Substitutions in a nanobody designed against 3-ketoacyl-[acyl-carrier-protein] reductase beta subunit

The target is 3-ketoacyl-[acyl-carrier-protein] reductase beta subunit.

Target sequence: MELNGTVSIVTGGNGGLGQRICVALAEEGSKCDVSDPAQVESLVSNVEARLGGPDILVNDAAYNKMIQFDDLDGLTYEEWCKILDINLTGPMLTTKAVAPGMRKRGRGRIVNISSIAGFAPSGSSIAYAVSKAGLNHLTRCMAVGLAPEILVNCIAPGQLEGTRATANLDPAFSRQAQLGALLKRSASKDDIADQVVAFCRTDSTTGQNLVIDAGRFFH

Starting nanobody (VHH), numbered sequentially rather than by an antibody scheme: EVQLVESGGGLVQPGGSLRLSCAASGFTFSSYMMSWVRQAPGKGLEWIGRIGTSGTAYYNPSLKSLVTISRDNSKNTLYLQMNSLRAEDTATYYCARIAKFVAEIDYWGQGTTVTVSS

Predicted structure:
Amino acid sequence: MELNGTVSIVTGGNGGLGQRICVALAEEGSKCDVSDPAQVESLVSNVEARLGGPDILVNDAAYNKMIQFDDLDGLTYEEWCKILDINLTGPMLTTKAVAPGMRKRGRGRIVNISSIAGFAPSGSSIAYAVSKAGLNHLTRCMAVGLAPEILVNCIAPGQLEGTRATANLDPAFSRQAQLGALLKRSASKDDIADQVVAFCRTDSTTGQNLVIDAGRFFH
Amino acid sequence: EVQLVESGGGLVQPGGSLRLSCAASGFTFSSYMMSWVRQAPGKGLEWIGRIGTSGTAYYNPSLKSLVTISRDNSKNTLYLQMNSLRAEDTATYYCARIAKFVAEIDYWGQGTTVTVSS
């Protein structure tokens, strides 16, 4: 769809990737607003009444905690619930908040930011990996439920260059992670943001999961 | 100082047409997305439509067949064309500027009143 004059909400837009996504949408003439997922329902009500939007939702807010897969004592009920609430329930609730208005206007775009951890049993914790696998499938289910007016797609990044997590890595460890990818590099935040724009422009792509990880994982 | 001044309101008969204008000053008009919003007596705000910097307009679905929003960046003017007016279209009509970096209205005009009555 045309992006100039659209209204966008990006959850977690204060993060490095979320900021880049907002910039990419704004460069296309969309008005991008950053929101805490917990406040999206009230933001949507205000935007609907005053601006008649949003037209675009990007679910980028996520929570992550390192809990080794063999450390079941560290995988507490509280951490499990927190991770799932933010990474899976959050996108469900934000989608539920925006969908009625998008349907009434006859158009909408939803892009979920997942992870390669949703496709393989790896990542910072079992709960994180499960939450992102759930988000991959939530994308498919919402695409079915919200068609034909609303298109719902997902991007699953690998390790991103220039994040706070990569800045703290031992250089030798970071090089070894890069060598595991076919392209011998980390994924680019610019490439993720460009793909968000592409998923917003397309009229025939919905329910899809796209991995951007420099050729580390195939699905 | 940012100013938005609406004009063209008044009394009009049912079935009639009216064009509202909003003169903008104190900012680079061509760089801002703009909106029209109305408020009927004793009711809440109702969004009419918004228009992007390139002139692409988006409308409230319940009003889409009745209204057209346009802009003339060379005259710093926003327009609202209304057709087939009904008594329920009686309201104060506001020109609004959408903030540059958030999805929020940051400046409102004083409004112009449209009364649809025989």
């Amino acid at each position: 769809m045309e992006l100039n004059g659209t209204v966008s909400i990006v959850t977690g837009g204060n993060g490095g990737l979320g900021q880049r996504i907002c910039v990419a949408l704004a460069e296309e003439g969309s008005k991008c607003d950053v929101s805490d997922p917990a406040q999206v329902e009230s933001l949507v009500s205000n935007v609907e009444a005053r601006l008649g939007g949003p037209d675009i939702l990007v679910n980028d807010a996520a929570y992550n905690k390192m809990i080794q897969f063999d450390d079941l004592d560290g995988l507490t009920y509280e951490e499990w619930c927190k991770i799932l609430d933010i990474n899976l329930t959050g996108p469900m609730l934000t989608t539920k908040a925006v969908a009625p208005g998008m349907r009434k206007r006859g158009r909408g775009r939803i892009v979920n930011i997942s992870s390669i951890a949703g496709f393989a049993p790896s990542g910072s914790s079992i709960a994180y990996a499960v939450s992102k696998a759930g988000l991959n499938h939530l994308t498919r289910c919402m695409a079915v439920g919200l068609a034909p007016e609303i298109l719902v797609n997902c991007i699953a990044p690998g390790q991103l260059e220039g994040t706070r997590a990569t800045a703290n890595l031992d250089p030798a460890f970071s090089r070894q992670a890069q060598l595991g990818a076919l392209l011998k590099r980390s994924a680019s935040k610019d490439d993720i943001a460009d793909q968000v724009v592409a998923f917003c422009r397309t009229d025939s792509t919905t329910g899809q999961n796209l991995v951007i990880d420099a050729g580390r994982f195939f699905h | 100082e940012v100013q938005l001044v609406e004009s063209g309101g008044g009394l009009v008969q049912p079935g009639g047409s009216l064009r509202l204008s909003c003169a903008a000053s104190g900012f680079t008009f061509s760089s801002y997305m703009m909106s029209w919003v109305r408020q009927a007596p004793g009711k809440g705000l109702e969004w009419i439509g918004r228009i992007g910097t390139s002139g692409t307009a988006y409308y409230n679905p319940s009003l889409k067949s009745l209204v057209t929003i346009s802009r003339d960046n060379s005259k710093n003017t926003l327009y609202l064309q209304m057709n087939s007016l009904r008594a329920e279209d009686t309201a104060t009509y506001y020109c609004a500027r959408i903030a540059k970096f958030v999805a929020e209205i940051d400046y409102w005009g004083q409004g112009t009143t449209v009364t649809v009555s025989s």

All structures and binding outcomes described here are computed predictions, and none has been measured.

Step 1. The substitution R50T, in the binder's CDR2, gives a far poorer predicted binder than the starting design, which remains the baseline. Binder Arg50 forms a salt bridge with target Asp55, hydrogen-bonds to the backbone of target Gly5, Leu51 and Gly52, and lies against target Val7. The variant cannot be placed reliably on the target, probably because threonine has neither the reach nor the charge to replace these interactions.

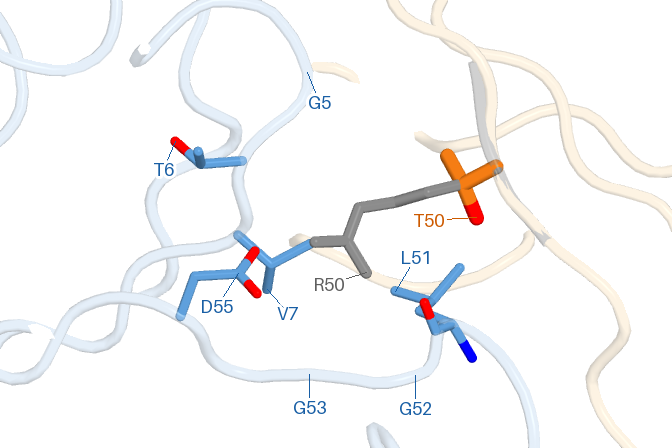
R50T overlaid on the baseline pose near target Gly5, Val7, Leu51, Gly52 and Asp55, with the old side chain gray, the new one orange and target residues blue. Dashes in these pictures mark polar contacts in a single prediction; the text goes by what most predictions agree on, which may be fewer bonds.

Step 2. With V102I and A103V in CDR3, the design is a better predicted binder and becomes the baseline. Binder Ala103 touches target Asp33 and hydrogen-bonds to it through its own backbone. Valine gives up that bond but fits against target Val7, Lys31, Asp33 and Val47, while binder residue 102 only grazes the target in either form. Framework contacts also appear, from binder Val37 to target Arg50 and from binder Trp47 to target Ala49 and Arg105. Greater nonpolar burial at position 103 is a plausible cause, although neither substitution is tested alone.

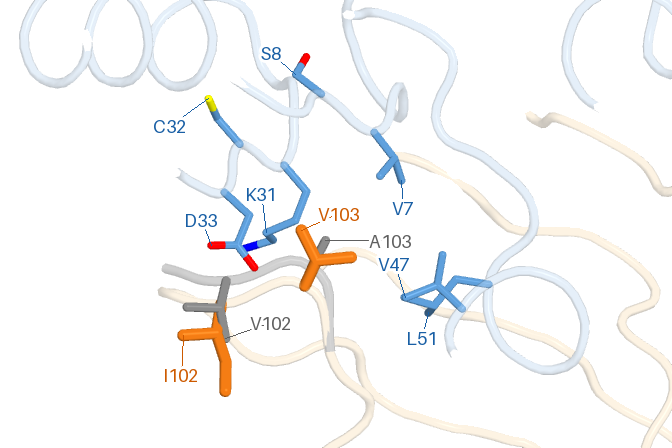
A103V and V102I with target Val7, Lys31, Asp33 and Val47.

Step 3. A99Y, also in CDR3, makes the design a much poorer predicted binder and is discarded. The backbone of binder Ala99 hydrogen-bonds to target Lys31, and with tyrosine there no dependable complex emerges. The bulky ring may not fit where the loop approaches the target so closely.

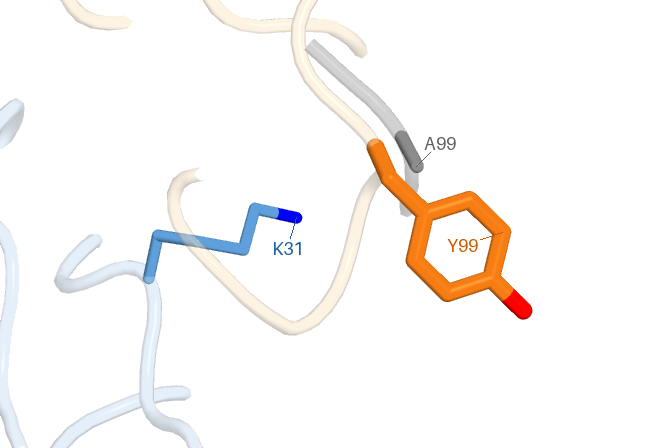
A99Y superimposed on the baseline pose beside target Lys31.

Step 4. The CDR3 substitution I105V yields a better predicted binder and is carried forward. Both isoleucine and valine rest against target Arg50, but binder Val103 now also reaches target Leu51. The shorter side chain may let the loop settle closer to this hydrophobic part of the target.

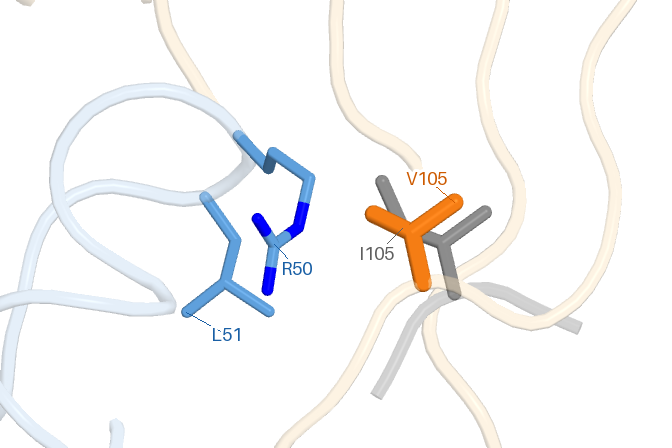
I105V with target Arg50 and Leu51.

Step 5. After E104A in CDR3, the design is a far poorer predicted binder, so the baseline stands. Binder Glu104 forms a salt bridge with Arg50, on a target helix. Alanine cannot pair with that charge, which probably explains why the variant has no well-defined binding mode.

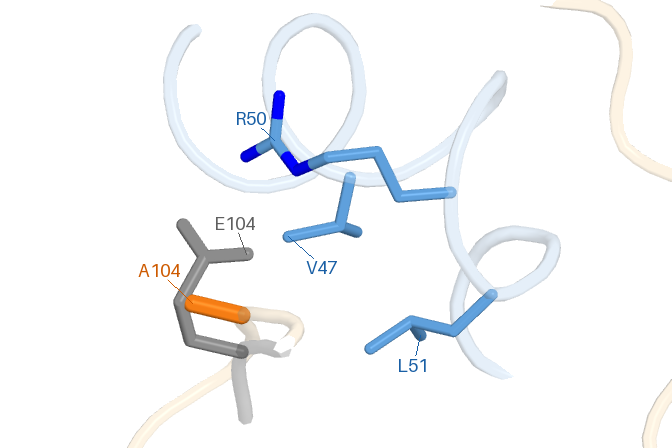
E104A overlaid on the baseline pose with target Val47, Arg50 and Leu51.

Step 6. S54M, in CDR2, leaves an about equally good predicted binder and is not adopted. Binder Ser54 hydrogen-bonds to target Asn4 through both backbone and side chain; methionine keeps the backbone bond and leans against the asparagine. Binder Thr56 takes over from Thr53 in bonding to target Asn4, and binder Ser35 gains contact with target Leu51. These exchanges appear to cancel out.

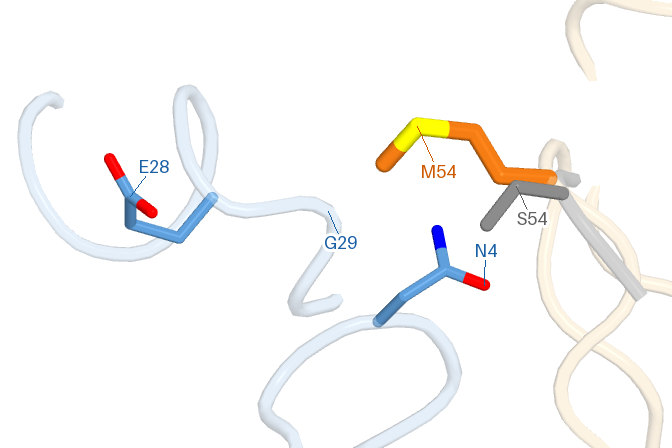
S54M with target Asn4, Glu28 and Gly29.

Step 7. Combining R50Y, S54D and Y58T in CDR2 with A99Y in CDR3 produces a much poorer predicted binder, and none is kept. In the baseline, binder Arg50 pairs with target Asp55, binder Ser54 bonds to target Asn4, and binder Ala99 now only brushes target Lys31. Binder Tyr58 hydrogen-bonds to the backbone of target Glu2 and Asn4 and covers target Gly5, Thr6 and Arg107. The variant's placement is too uncertain to assign new contacts. Losing Arg50 and introducing Tyr99 are each unfavorable alone, so the result says little about the other two substitutions.

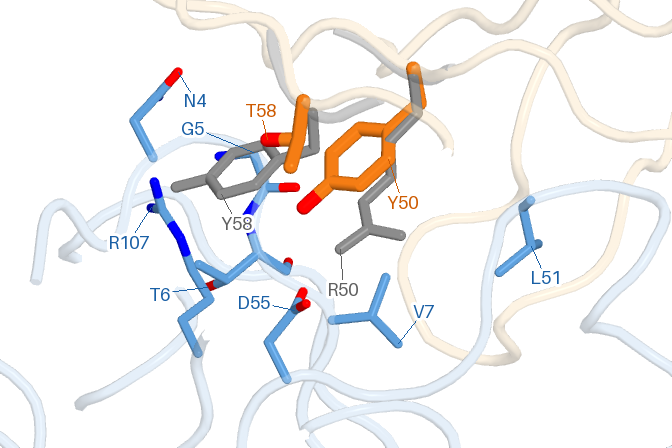
R50Y and Y58T superimposed on the baseline pose with target Asn4, Gly5, Leu51, Asp55 and Arg107.

Step 8. R50Q in CDR2 with V103Y in CDR3 gives a far poorer predicted binder, leaving the baseline unchanged. Glutamine can donate hydrogen bonds but cannot reproduce the salt bridge from binder Arg50 to target Asp55. Tyrosine may be too large for the space that binder Val103 fills among target Val7, Lys31, Asp33, Val47 and Leu51. No trustworthy complex is obtained, and either substitution could be responsible.

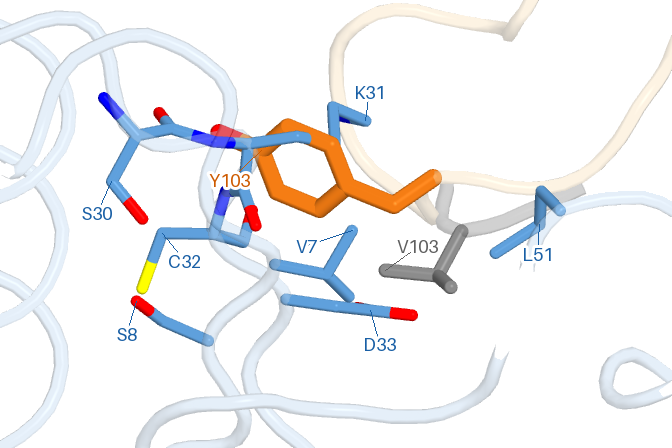
V103Y overlaid on the baseline pose with target Val7, Lys31, Asp33 and Leu51.

Step 9. The CDR2 pair T53N and Y58S makes a predicted binder comparable to the baseline, which is retained. Binder Asn53 hydrogen-bonds to target Asn4, as threonine does. Binder Ser58 loses the tyrosine's packing and its bonds to the target backbone, but hydrogen-bonds to target Arg107. Binder Arg50 gains a bond to the backbone of target Gly53 while approaching the like charge of target Arg105. The gains seem to offset the losses, so the ring at position 58 is dispensable, at least in this pairing.

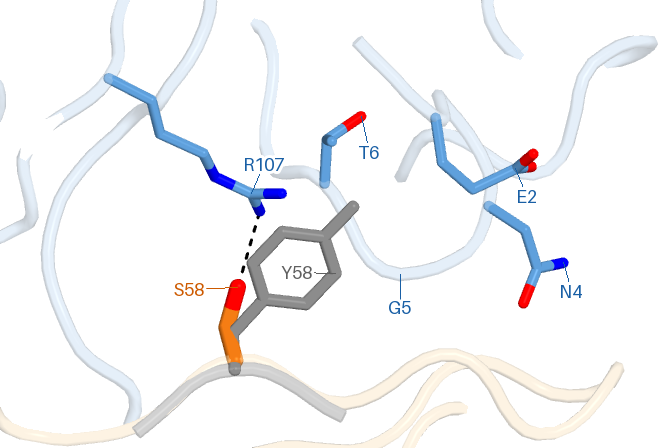
Y58S with target Glu2, Asn4, Gly5, Thr6 and Arg107.

Step 10. With Y58R in CDR2, the design is a poorer predicted binder, and tyrosine stays. Arginine keeps the hydrogen bond to the backbone of target Glu2, but loses the bond to target Asn4 and the packing against target Gly5, Thr6 and Arg107. Unlike serine, it gains no compensating bond, and its positive charge may be unwelcome near target Arg107.

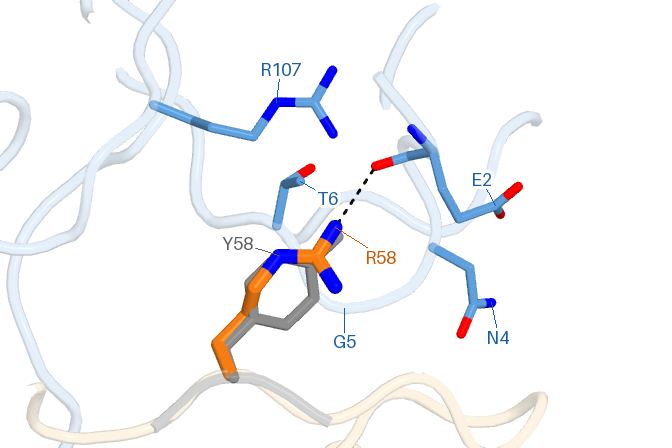
Y58R with target Glu2, Asn4, Gly5, Thr6 and Arg107.

Step 11. S54G and T56N in CDR2, together with K100P and V103I in CDR3, give a better predicted binder, and all four enter the baseline. Whereas binder Thr56 only touches target Glu2, Asn56 also lies against target Asn4, hydrogen-bonding to it through both backbone and side chain. Binder Gly54 loses the serine's side-chain bond to target Asn4 but keeps the backbone bond, and binder Gly55 adds another. Binder Thr53 and Tyr58 lose their bonds to that residue, and binder Pro61 leaves target Lys104. In CDR3, Pro100 preserves the backbone bond to target Lys31 and may stiffen the loop, while Ile103 trades contact with target Lys31 for the hydrophobic target Leu43. The gain could come from either loop or both.

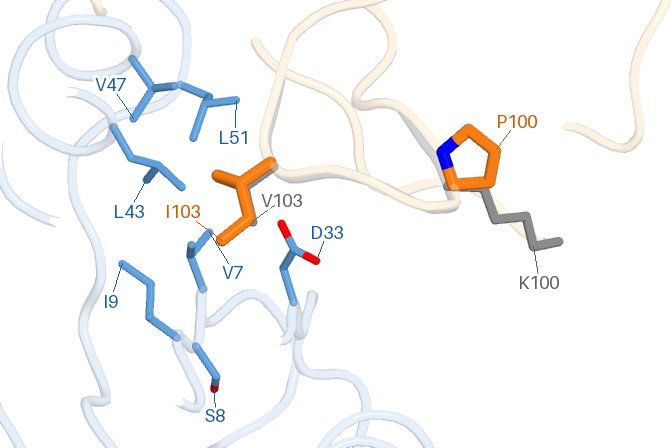
V103I and K100P with target Val7, Asp33, Leu43, Val47 and Leu51.

Step 12. A variant carrying S35T in CDR1, G52Q and G54A in CDR2, and I98A in CDR3 is a much poorer predicted binder and is set aside. In the baseline, binder Ser35 hydrogen-bonds to the backbone of target Arg50, and binder Ile98 sits against target Lys31 and Leu51. Binder Gly52 skims target Asn4 and Gly5, and the backbone of binder Gly54 bonds to that same asparagine. The variant finds no convincing orientation. Lost packing at position 98 or crowding at the former glycines could explain this, but the effects cannot be separated.

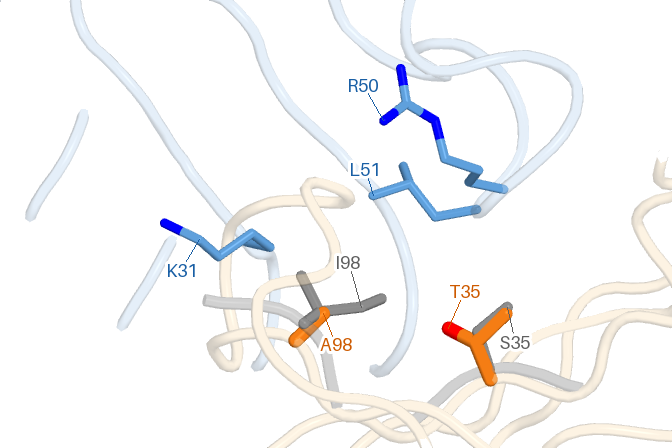
I98A and S35T superimposed on the baseline pose with target Lys31, Arg50 and Leu51.

Step 13. Y58D in CDR2 and E104Y in CDR3 together make a far poorer predicted binder, and neither is retained. Tyrosine at binder position 104 cannot form the salt bridge to target Arg50. Aspartate at 58 removes the side chain that bonds to the backbone of target Glu2 and covers target Gly5, Thr6 and Arg107. The resulting complex is too uncertain to interpret, though step 5 suggests that losing the glutamate could suffice.

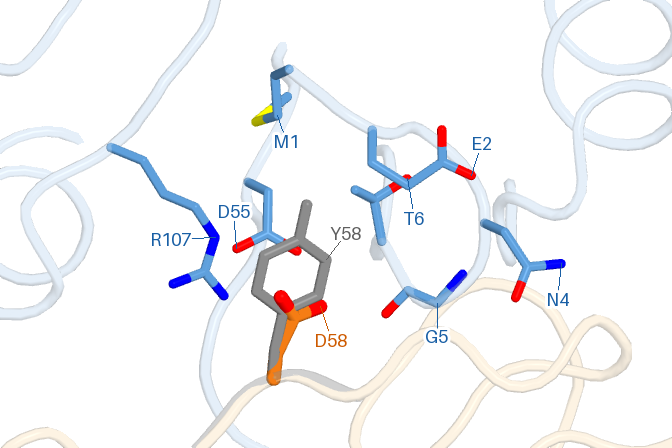
Y58D overlaid on the baseline pose with target Glu2, Gly5, Thr6, Asp55 and Arg107.

Step 14. Pairing R50S in CDR2 with I98Q in CDR3 results in a much poorer predicted binder, so the baseline holds. Serine is uncharged and probably too short to engage target Asp55 and the backbone of Gly5 and Leu51 as arginine does. Glutamine puts a polar group where binder Ile98 meets target Lys31 and Leu51. No reliable placement is found, as with the earlier variants lacking binder Arg50, so the cost of I98Q itself is unknown.

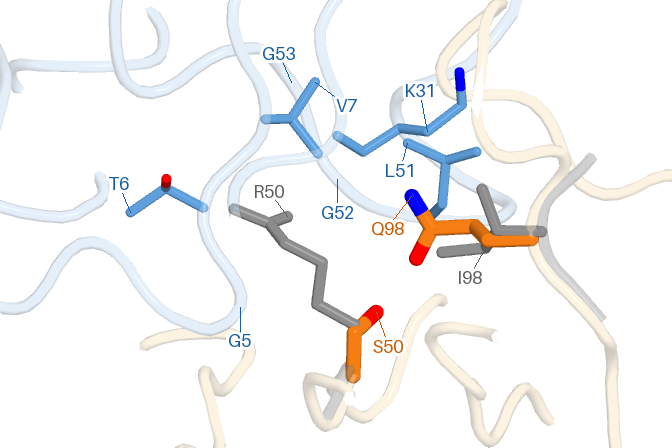
R50S and I98Q superimposed on the baseline pose with target Gly5, Val7, Lys31 and Leu51.

Step 15. N56T, which restores the starting residue at this CDR2 position, gives a far poorer predicted binder and is not kept. Threonine still touches target Glu2 and Asn4 and bonds to Asn4 through its own backbone, but the side-chain bond to the target backbone disappears. Binder Gly55 also loses its bond to target Asn4, and binder Tyr58 its contact with target Arg107. Asparagine may help organize this version of the loop. Since earlier baselines tolerate threonine, these modest changes only partly explain so large a drop.

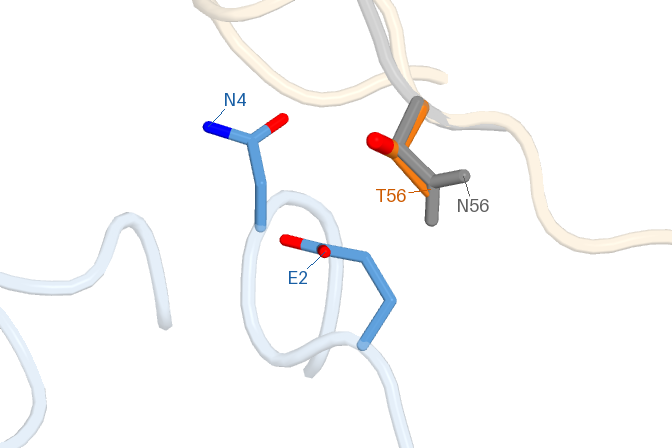
N56T with target Glu2 and Asn4.

The best design overall is that of step 11, which differs from the start by S54G, T56N, K100P, V102I, A103I and I105V. It is a far better predicted binder than the starting nanobody, and its interface is modelled with confidence.

Final sequence: EVQLVESGGGLVQPGGSLRLSCAASGFTFSSYMMSWVRQAPGKGLEWIGRIGTGGNAYYNPSLKSLVTISRDNSKNTLYLQMNSLRAEDTATYYCARIAPFIIEVDYWGQGTTVTVSS

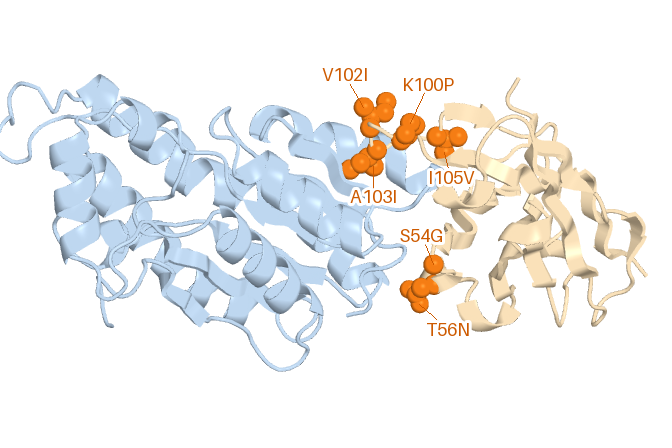
The whole final complex, with the target pale blue, the binder pale orange and the side chains that differ from the start as orange spheres.

The predictions favor keeping the binder's charged anchors: Arg50, which engages target Asp55 and the nearby backbone, and Glu104, which pairs with target Arg50. In CDR3 they favor branched aliphatic side chains, with valine preferred to isoleucine at 105. The best design also has Ile98 against target Leu51 and Ile103 against target Val7, Leu43, Val47 and Leu51, though neither position is tested alone. In CDR2 they favor hydrogen bonding to target Asn4, supplied by binder Asn56 and the backbone of Gly54 and Gly55. Binder position 58 suits tyrosine and, alongside Asn53, tolerates serine. The binder's framework residues Val37, Leu45, Trp47 and Trp108 surround target Arg50 but are never varied. The predictions argue against removing either charged anchor, placing tyrosine at 99 or arginine at 58, and returning position 56 to threonine in the final loop.